Engineer: The target is a cyanobacterial accessory factor of the UbiK family: MTSPTDTATPQVSIEEITELITEFEKYRERLMRETLDAAKKAKMSKKETMARLEPELAQIEAALTQLRAQLATLVPETAADAS

The starting nanobody, numbered sequentially along its chain, is: QVQLVESGGGLVQPGGSLRLSCAASGFSSEILERLSMGWFRQAPGQGLEAVAAISGLRSRTYYADSVKGRFTISRDNSKNTLYLQMNSLRAEDTAVYYCAANTGVFIYSPQYYAYWGQGTLVTVSS

Structure prediction before any mutation:
């Protein structure tokens, strides 16, 4: 059973964050693959291709950075007895 | 270039209704439909208050106690648009309303939102 929307439990947030990270990582990989394949067909340089891709890659990386930071605040720490 | 543009504000009598819209652009559709988005408001001389928010993936909602039962947040991913249906409006709802977006999943505080619109004025007055 999921928590109420205005008092989400850490476990519900962890599940949503983990799913989003996975989805953005898969999207990044697909975007890179499809764009590089299209650039080969058009005989575009790698530099030109990466410049066209950069704005969307930056959005994906920003989203991943924020999601990973939020996940870190919620993931239970390994017990402090790690020694 | 990310842009959030609010519309639908205006003058309305107490007890009336308005529907605010927020058009989002500059994100790819893959990113946009997974964003958390929210409505915040600021009355003259007051701080920023969270009104309502919705997460992108799970559609979890938050409403401030002052608006529960009167306001409804929704989104239409096919139009890249966030909505706020405001019913039973009161004078204290008078404020500039801002649309905001967040790539994370914490939706209830303005500190989590990286993208903001310019605002649309709602005035509730006789």
């Amino acid at each position: 059973m999921t928590s109420p929307t205005d008092t989400a439990t850490p476990q519900v947030s962890i599940e949503e964050i983990t799913e989003l990270i996975t989805e953005f990582e898969k999207y990044r990989e697909r975007l890179m693959r499809e764009t590089l394949d299209a650039a080969k067909k058009a005989k575009m340089s790698k530099k030109e291709t990466m410049a066209r891709l950069e704005p969307e890659l930056a959005q994906i990386e920003a989203a991943l950075t924020q999601l990973r930071a939020q996940l870190a605040t919620l993931v239970p720490e390994t017990a402090a007895d790690a020694s | 270039q990310v842009q959030l543009v609010e519309s639908g504000g205006g003058l309305v009598q107490p007890g009336g209704s308005l529907r605010l819209s927020c058009a989002a652009s500059g994100f790819s559709s893959e990113i946009l439909e997974r964003l958390s988005m929210g409505w915040f408001r600021q009355a003259p001389g007051q701080g920023l208050e969270a009104v309502a928010a919705i997460s992108g993936l799970r559609s979890r909602t938050y409403y401030a106690d002052s608006v529960k039962g009167r306001f409804t947040i929704s989104r239409d991913n096919s139009k890249n648009t966030l909505y706020l249906q405001m019913n039973s409006l009161r004078a204290e709802d008078t404020a500039v309303y801002y649309c905001a977006a967040n790539t994370g999943v914490f939706i209830y505080s303005p500190q989590y939102y990286a993208y903001w619109g310019q605002g649309t004025l709602v005035t509730v007055s006789s």

Analyst: Every structure and binding effect discussed here is computed rather than measured.

Engineer: The first trial is I31→S + L57→R. Binder I31 rests on target Q59 and I60, and binder L57 on target E16, E19 and L20. My colleague expects poorer binding than the start. Do you agree?

Analyst: Yes, predicted binding is far poorer. No reliable pose emerges, so lost nonpolar packing is only a guess, and neither mutation can be blamed alone.

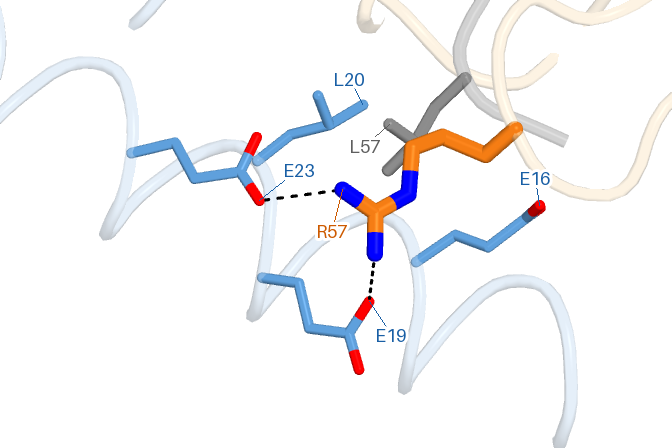
L57→R beside target E16, E19, L20 and E23, with the old side chain gray, the new one orange and target residues blue. In every panel, a dashed line is a polar contact in that particular model; the discussion ignores those that don't recur across predictions.

Engineer: Is L57→R + R58→G + T103→L favourable or unfavourable? Binder R58 contacts target E16 and E19, while binder T103 touches target A63 and hydrogen-bonds to Q66.

Analyst: Neither; the prediction is neutral, so the start remains the current lead. Binder positions 57 and 58 disengage, while L103 meets target A62 and A63, perhaps compensating.

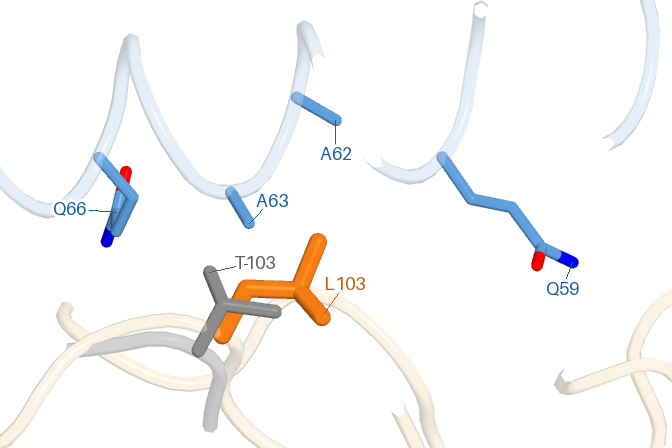
T103→L beside target Q59, A62, A63 and Q66.

Engineer: Binder F106, in CDR3, lies against target Q70 and L74. Is F106→D a gain, a loss or neutral?

Analyst: A predicted loss. Aspartate makes only a backbone hydrogen bond to target Q70. Its short, charged side chain probably cannot replace the ring's contact with that helix.

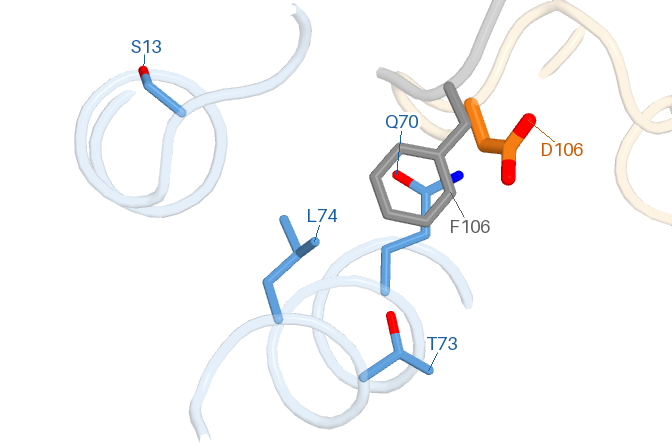
F106→D beside target S13, Q70, T73 and L74.

Engineer: F106→G removes that same side chain entirely. Does it weaken binding, as my colleague suspects?

Analyst: Yes, in the model. Glycine only grazes target Q70 and the pose shifts. That suggests the missing side-chain contact matters even without an added charge.

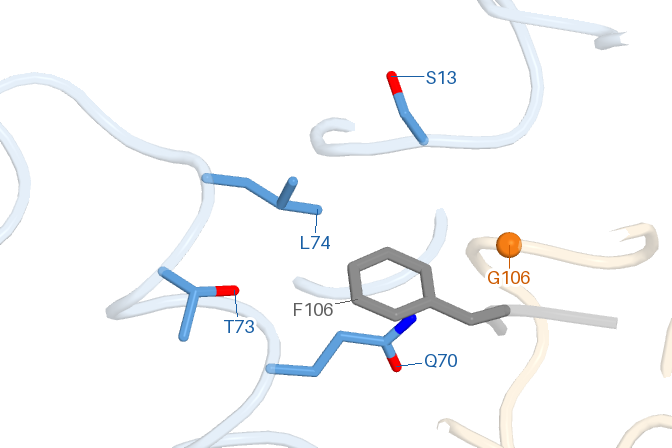
F106→G beside target S13, Q70, T73 and L74.

Engineer: Would I31→S + V105→L be favourable? Binder V105 sits against target E16 and I17, with a backbone hydrogen bond to Q70.

Analyst: It is predicted to be unfavourable, with no dependable pose to explain why. I31→S also appears in the first trial, which casts suspicion on serine without isolating it.

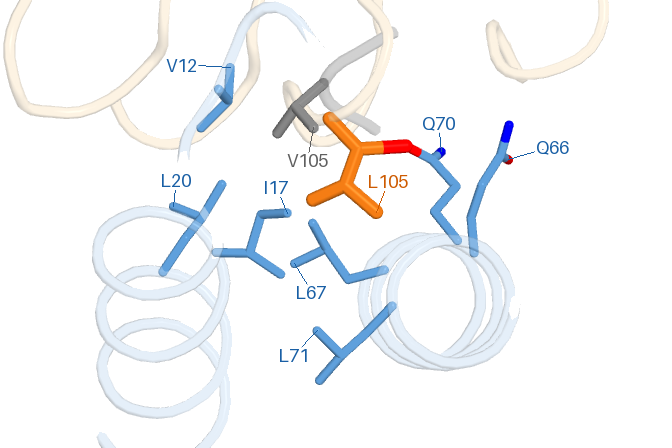
V105→L among target V12, I17, L20, Q66, L67, Q70 and L71.

Engineer: How would you label E30→Q + G104→N? Binder E30 touches target Y27 and forms a salt bridge with target R30. Binder G104 makes a backbone hydrogen bond to target Q66.

Analyst: Neutral, as computed. Glutamine keeps the contact with target Y27 but loses the bridge, and asparagine only brushes target V12 and Q70. The pose shifts, and new packing, including binder T103 on target F24, may offset the losses.

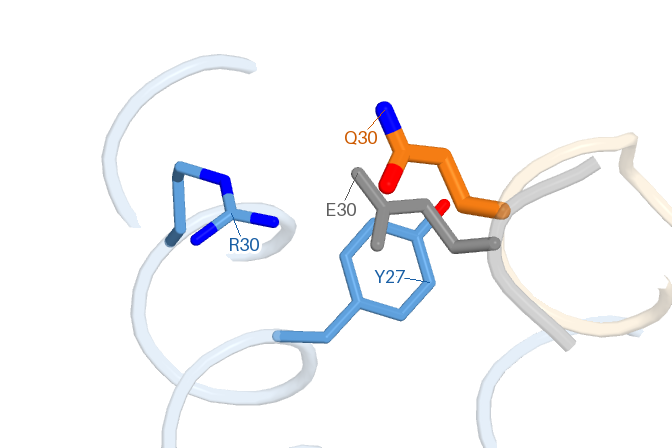
E30→Q beside target Y27 and R30.

Engineer: Take R60→G + Y62→Q + G104→S. Binder R60 forms a salt bridge with target E16, while binder Y62 has no lasting contact. Is my colleague justified in expecting weaker binding?

Analyst: Yes, it is predicted to be weaker. Glycine cannot form that bridge, which may contribute, but the pose is too uncertain to show a cause.

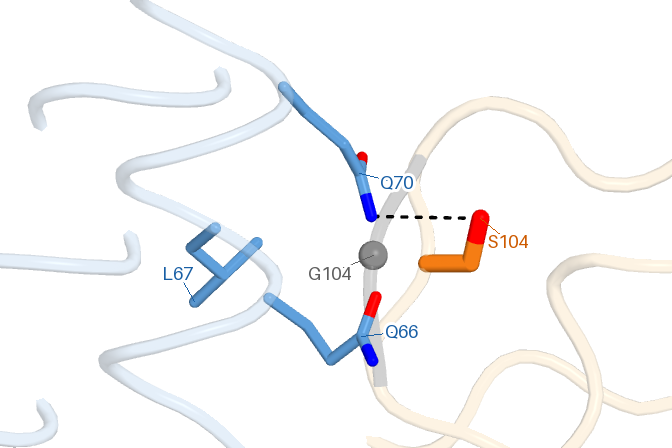
G104→S beside target Q66, L67 and Q70.

Engineer: Does F27→Q + I31→W + F106→L help or hurt? Binder F27 skims target Q59, while binder I31 and F106 lie against the helical stretch from target Q59 to L74.

Analyst: It hurts predicted binding greatly and leaves no trustworthy pose. Tryptophan might crowd the space that isoleucine fills, but both phenylalanines change too.

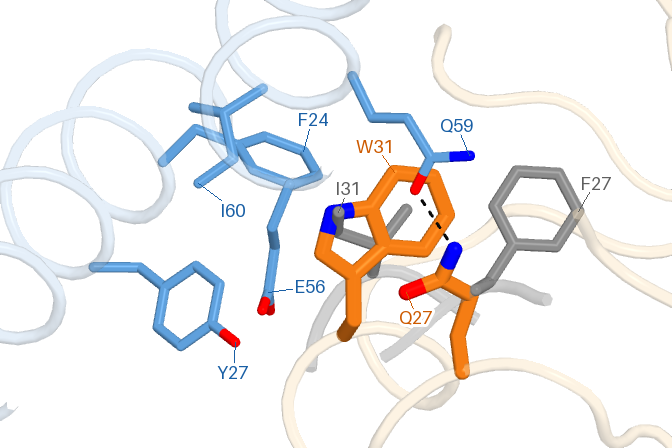
I31→W and F27→Q beside target F24, Y27, E56, Q59 and I60.

Engineer: Gain, loss or neutral for F27→N + L57→W + T103→M? The old residues meet the target around Q59, L20 and A63, respectively.

Analyst: A computed loss. The model cannot place this binder reliably, so contacts offer no explanation.

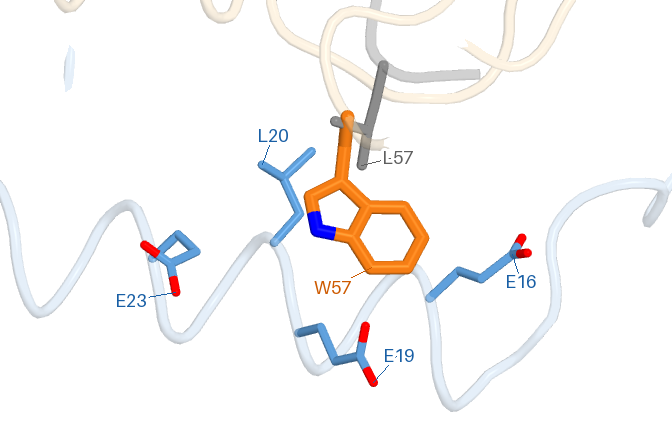
L57→W beside target E16, E19, L20 and E23.

Engineer: Binder R34, in CDR1, lies on target L20 and F24 and forms a salt bridge with E23. My colleague thinks R34→L binds more poorly. Is that true?

Analyst: No, it is predicted to bind more strongly and becomes the current lead. Leucine touches the same residues without the bridge, and binder I31 gains target Y27 and E56. This largely nonpolar patch probably suits leucine better than a partly buried charge.

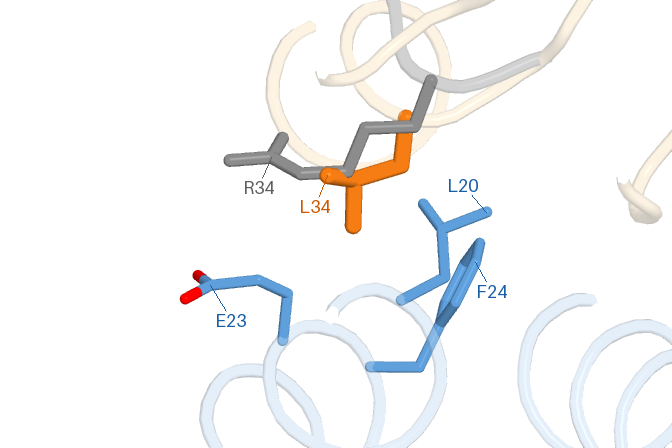
R34→L beside target L20, E23 and F24.

Engineer: With L34 carried forward, is Y112→H favourable or unfavourable? Binder Y112 has a backbone hydrogen bond to target Q66.

Analyst: Neither, by prediction. Histidine keeps that bond, which presumably depends little on the side chain.

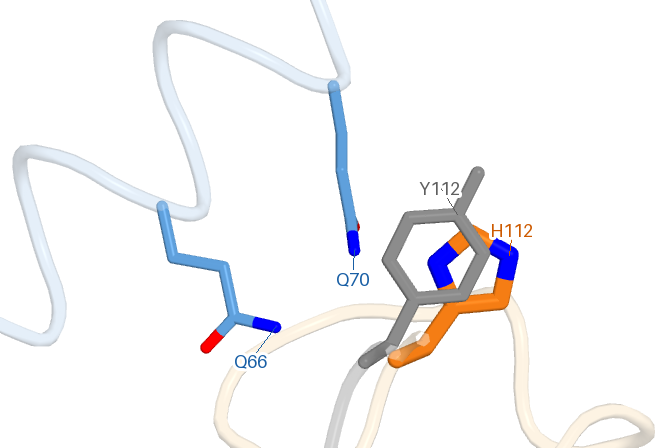
Y112→H beside target Q66 and Q70.

Engineer: What label fits V105→L alone, replacing the valine against target E16 and I17?

Analyst: Neutral in the model, so valine stays. Leucine also reaches target V12 and L20, but binder S55 and R58 lose polar contacts with target E16 and E15, respectively. The effects may cancel.

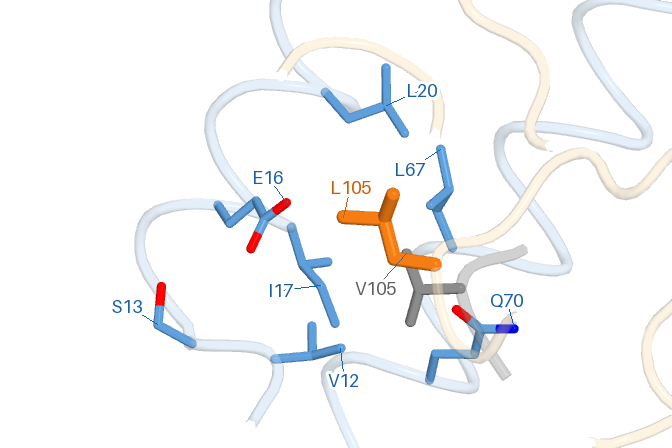
V105→L among target V12, S13, E16, I17, L20, L67 and Q70.

Engineer: L34→R + V105→L + F106→R changes residues lying on target F24, I17 and Q70, respectively. My colleague expects it to trail the current lead. Does it?

Analyst: Yes, modelled binding is weaker. Binder R34 regains its bridge to target E23 but sits near the like charge of target R30. Binder R106 hardly reaches target Q70 and T73. Undoing R34→L probably contributes, and losing the ring may too.

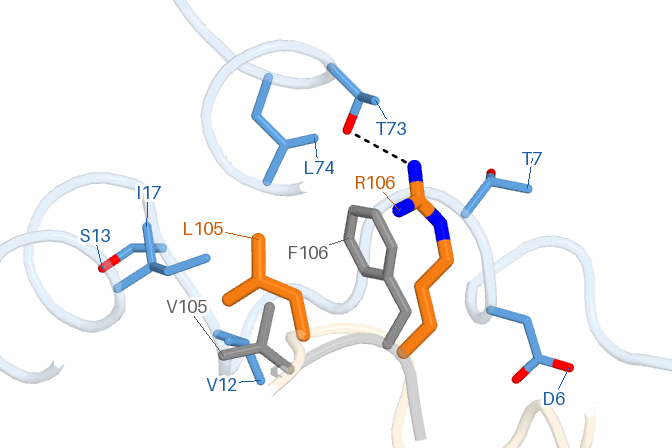
V105→L and F106→R among target D6, T7, V12, S13, I17, T73 and L74.

Engineer: Is F106→T + Y108→N favourable? Binder F106 covers target Q70 and L74, and binder Y108 leans on target D6.

Analyst: It looks neutral in the prediction. Threonine hydrogen-bonds to target Q70, while asparagine only skirts target D6 and T7. A ring at binder position 106 may be dispensable if its replacement still engages that glutamine well.

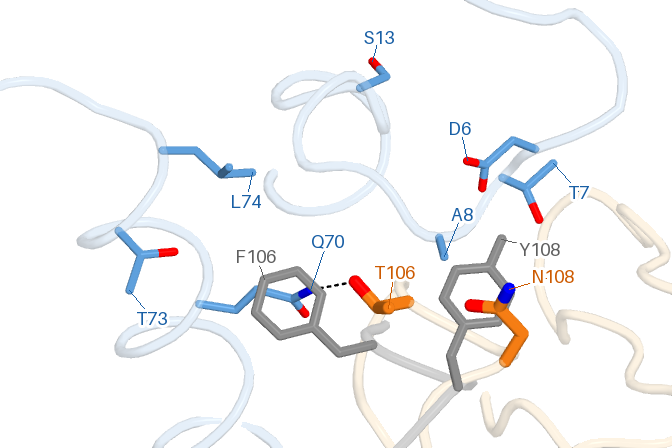
F106→T and Y108→N among target D6, T7, A8, S13, Q70, T73 and L74.

Engineer: Label R58→I + T103→V + G104→N. In the current lead, R58 forms salt bridges with target E15 and E19, binder T103 contacts target A63 and Q66, and binder G104 lightly touches target Q66, L67 and Q70.

Analyst: Predicted neutral. Isoleucine rests on target E16 without the bridges, valine adds target F24 and L67, and asparagine makes little contact. The pose shifts and binder Y112 loses its bond to target Q66, so contacts seem to be traded evenly.

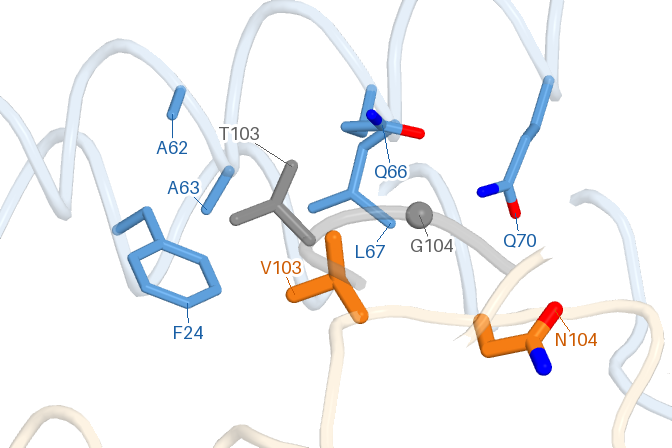
T103→V and G104→N beside target F24, A62, A63, Q66, L67 and Q70.

Engineer: Binder G26 has a backbone hydrogen bond to target Q59, and binder R60 pairs with target E16. Is G26→R + R60→Y weaker, as my colleague believes?

Analyst: Yes, far weaker by prediction. The new arginine scarcely meets target Q59, and tyrosine rests on target E16 without balancing its charge. Either lost polar interaction could be responsible.

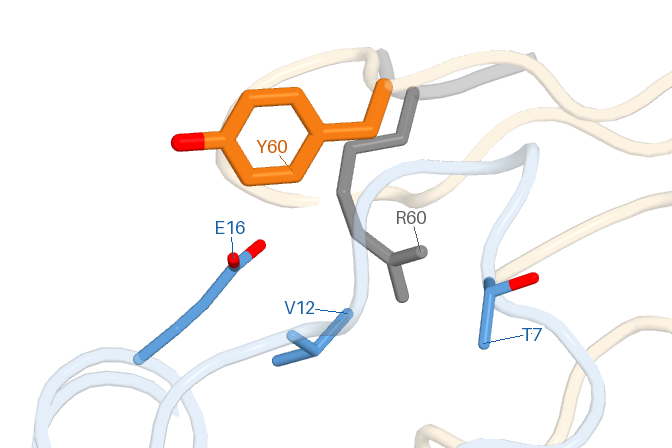
R60→Y beside target T7, V12 and E16.

Engineer: Favourable or unfavourable for T103→V + F106→Y + Y108→D? On the target, the threonine contacts A63 and Q66, the phenylalanine Q70 and L74, and the old tyrosine D6.

Analyst: Favourable, as modelled, and all three mutations join the current lead. Valine nestles against target A63, Q66 and L67, with backbone hydrogen bonds to Q66 and Q70. Binder Y106 stays on target Q70 and hydrogen-bonds to T73, while the aspartate has no stable contact. A closer fit to this helix is plausible, though no mutation earns separate credit.

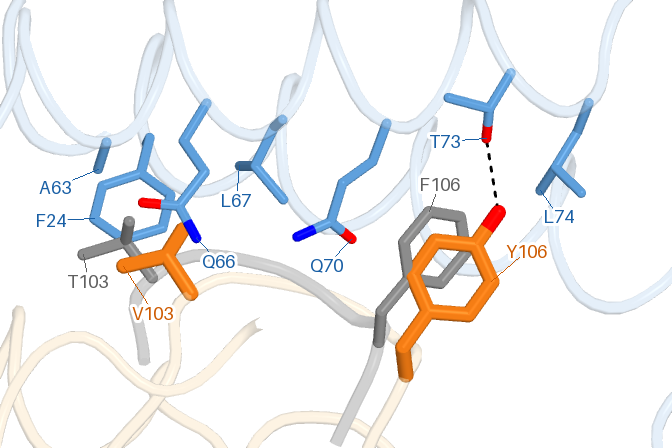
T103→V and F106→Y beside target F24, A63, Q66, L67, Q70, T73 and L74.

Engineer: Is R58→G + V103→S a gain, a loss or neutral? It replaces that valine and the arginine that touches target E16 and pairs with E19.

Analyst: A predicted gain, making this the current lead. Glycine disengages, while serine touches target A63 and hydrogen-bonds to Q66. The pose shifts, costing the bond to target T73, but binder G104 gains a backbone bond to target Q66, and binder V105 and Y106 reach target V12. The smaller residues may together permit a better seating.

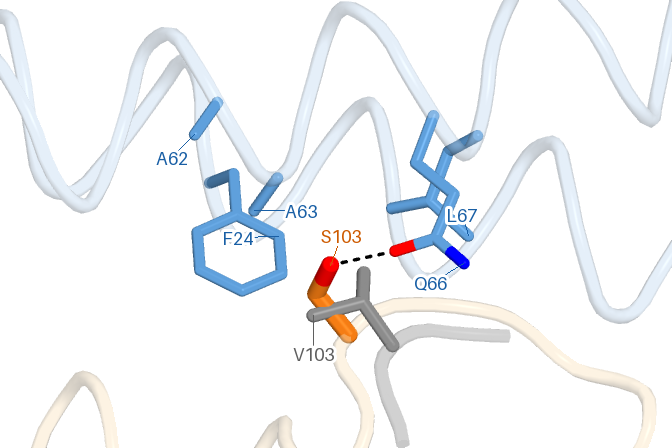
V103→S beside target F24, A62, A63, Q66 and L67.

Engineer: Consider S28→N + I31→L + L34→I. Binder S28 hydrogen-bonds to target Y27 and E56. Binder I31 sits among target F24, Y27, E56, Q59 and I60, and binder L34 on target L20, E23 and F24. My colleague expects poorer binding. Do you?

Analyst: Yes, the computed loss is large. Binder N28 and L31 both let go of target E56, and binder I34 misses target L20. Binder N102 and S103 also lose hydrogen bonds to target Q66. Precise shape in CDR1 seems to matter, though the individual effects are unresolved.

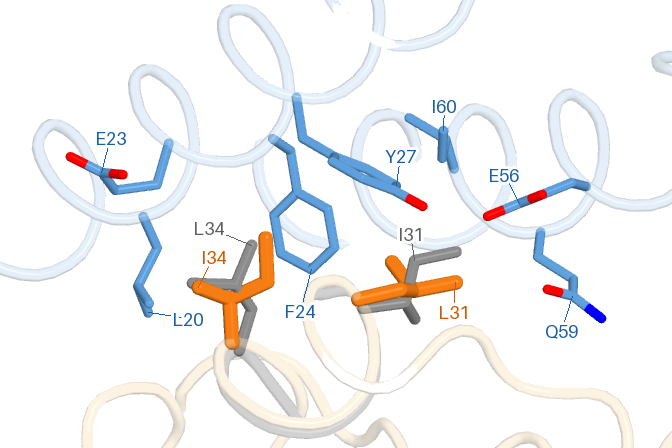
I31→L and L34→I among target L20, E23, F24, Y27, E56, Q59 and I60.

Engineer: Which design ranks highest overall?

Analyst: The one carrying R34→L + R58→G + T103→S + F106→Y + Y108→D. Its predicted binding is far better than the start's, and its interface is modelled with confidence: QVQLVESGGGLVQPGGSLRLSCAASGFSSEILELLSMGWFRQAPGQGLEAVAAISGLGSRTYYADSVKGRFTISRDNSKNTLYLQMNSLRAEDTAVYYCAANSGVYIDSPQYYAYWGQGTLVTVSS

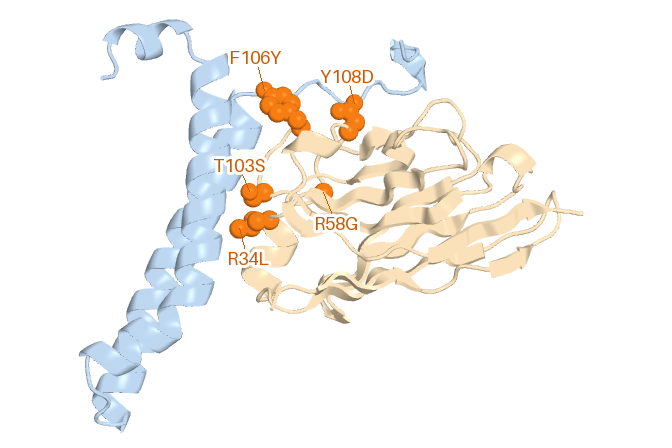
The final complex, with the target pale blue, the binder pale orange and side chains that differ from the start as orange spheres.

Engineer: What does this target want from a binder?

Analyst: In CDR1, the predictions favor aliphatic side chains, I31 and L34, on the helical surface around target L20, F24 and I60. Leucine at 34 is the only gain isolated to a single mutation. Alongside, binder G26 and S28 supply hydrogen bonds to target Q59, Y27 and E56.

In CDR2, they favor keeping positively charged R60 opposite target E16. Binder L57 covers target E19 and L20, while position 58 needs no side chain.

In CDR3, they favor hydrogen bonds from N102, S103 and G104 to target Q66, nonpolar V105 against target V12 and I17, and a side chain at binder position 106, such as tyrosine, that engages target Q70.

They disfavor arginine at binder position 34 and aspartate or glycine at 106. Every variant that replaces binder G26, I31 or R60 also ranks lower, though always with other mutations present.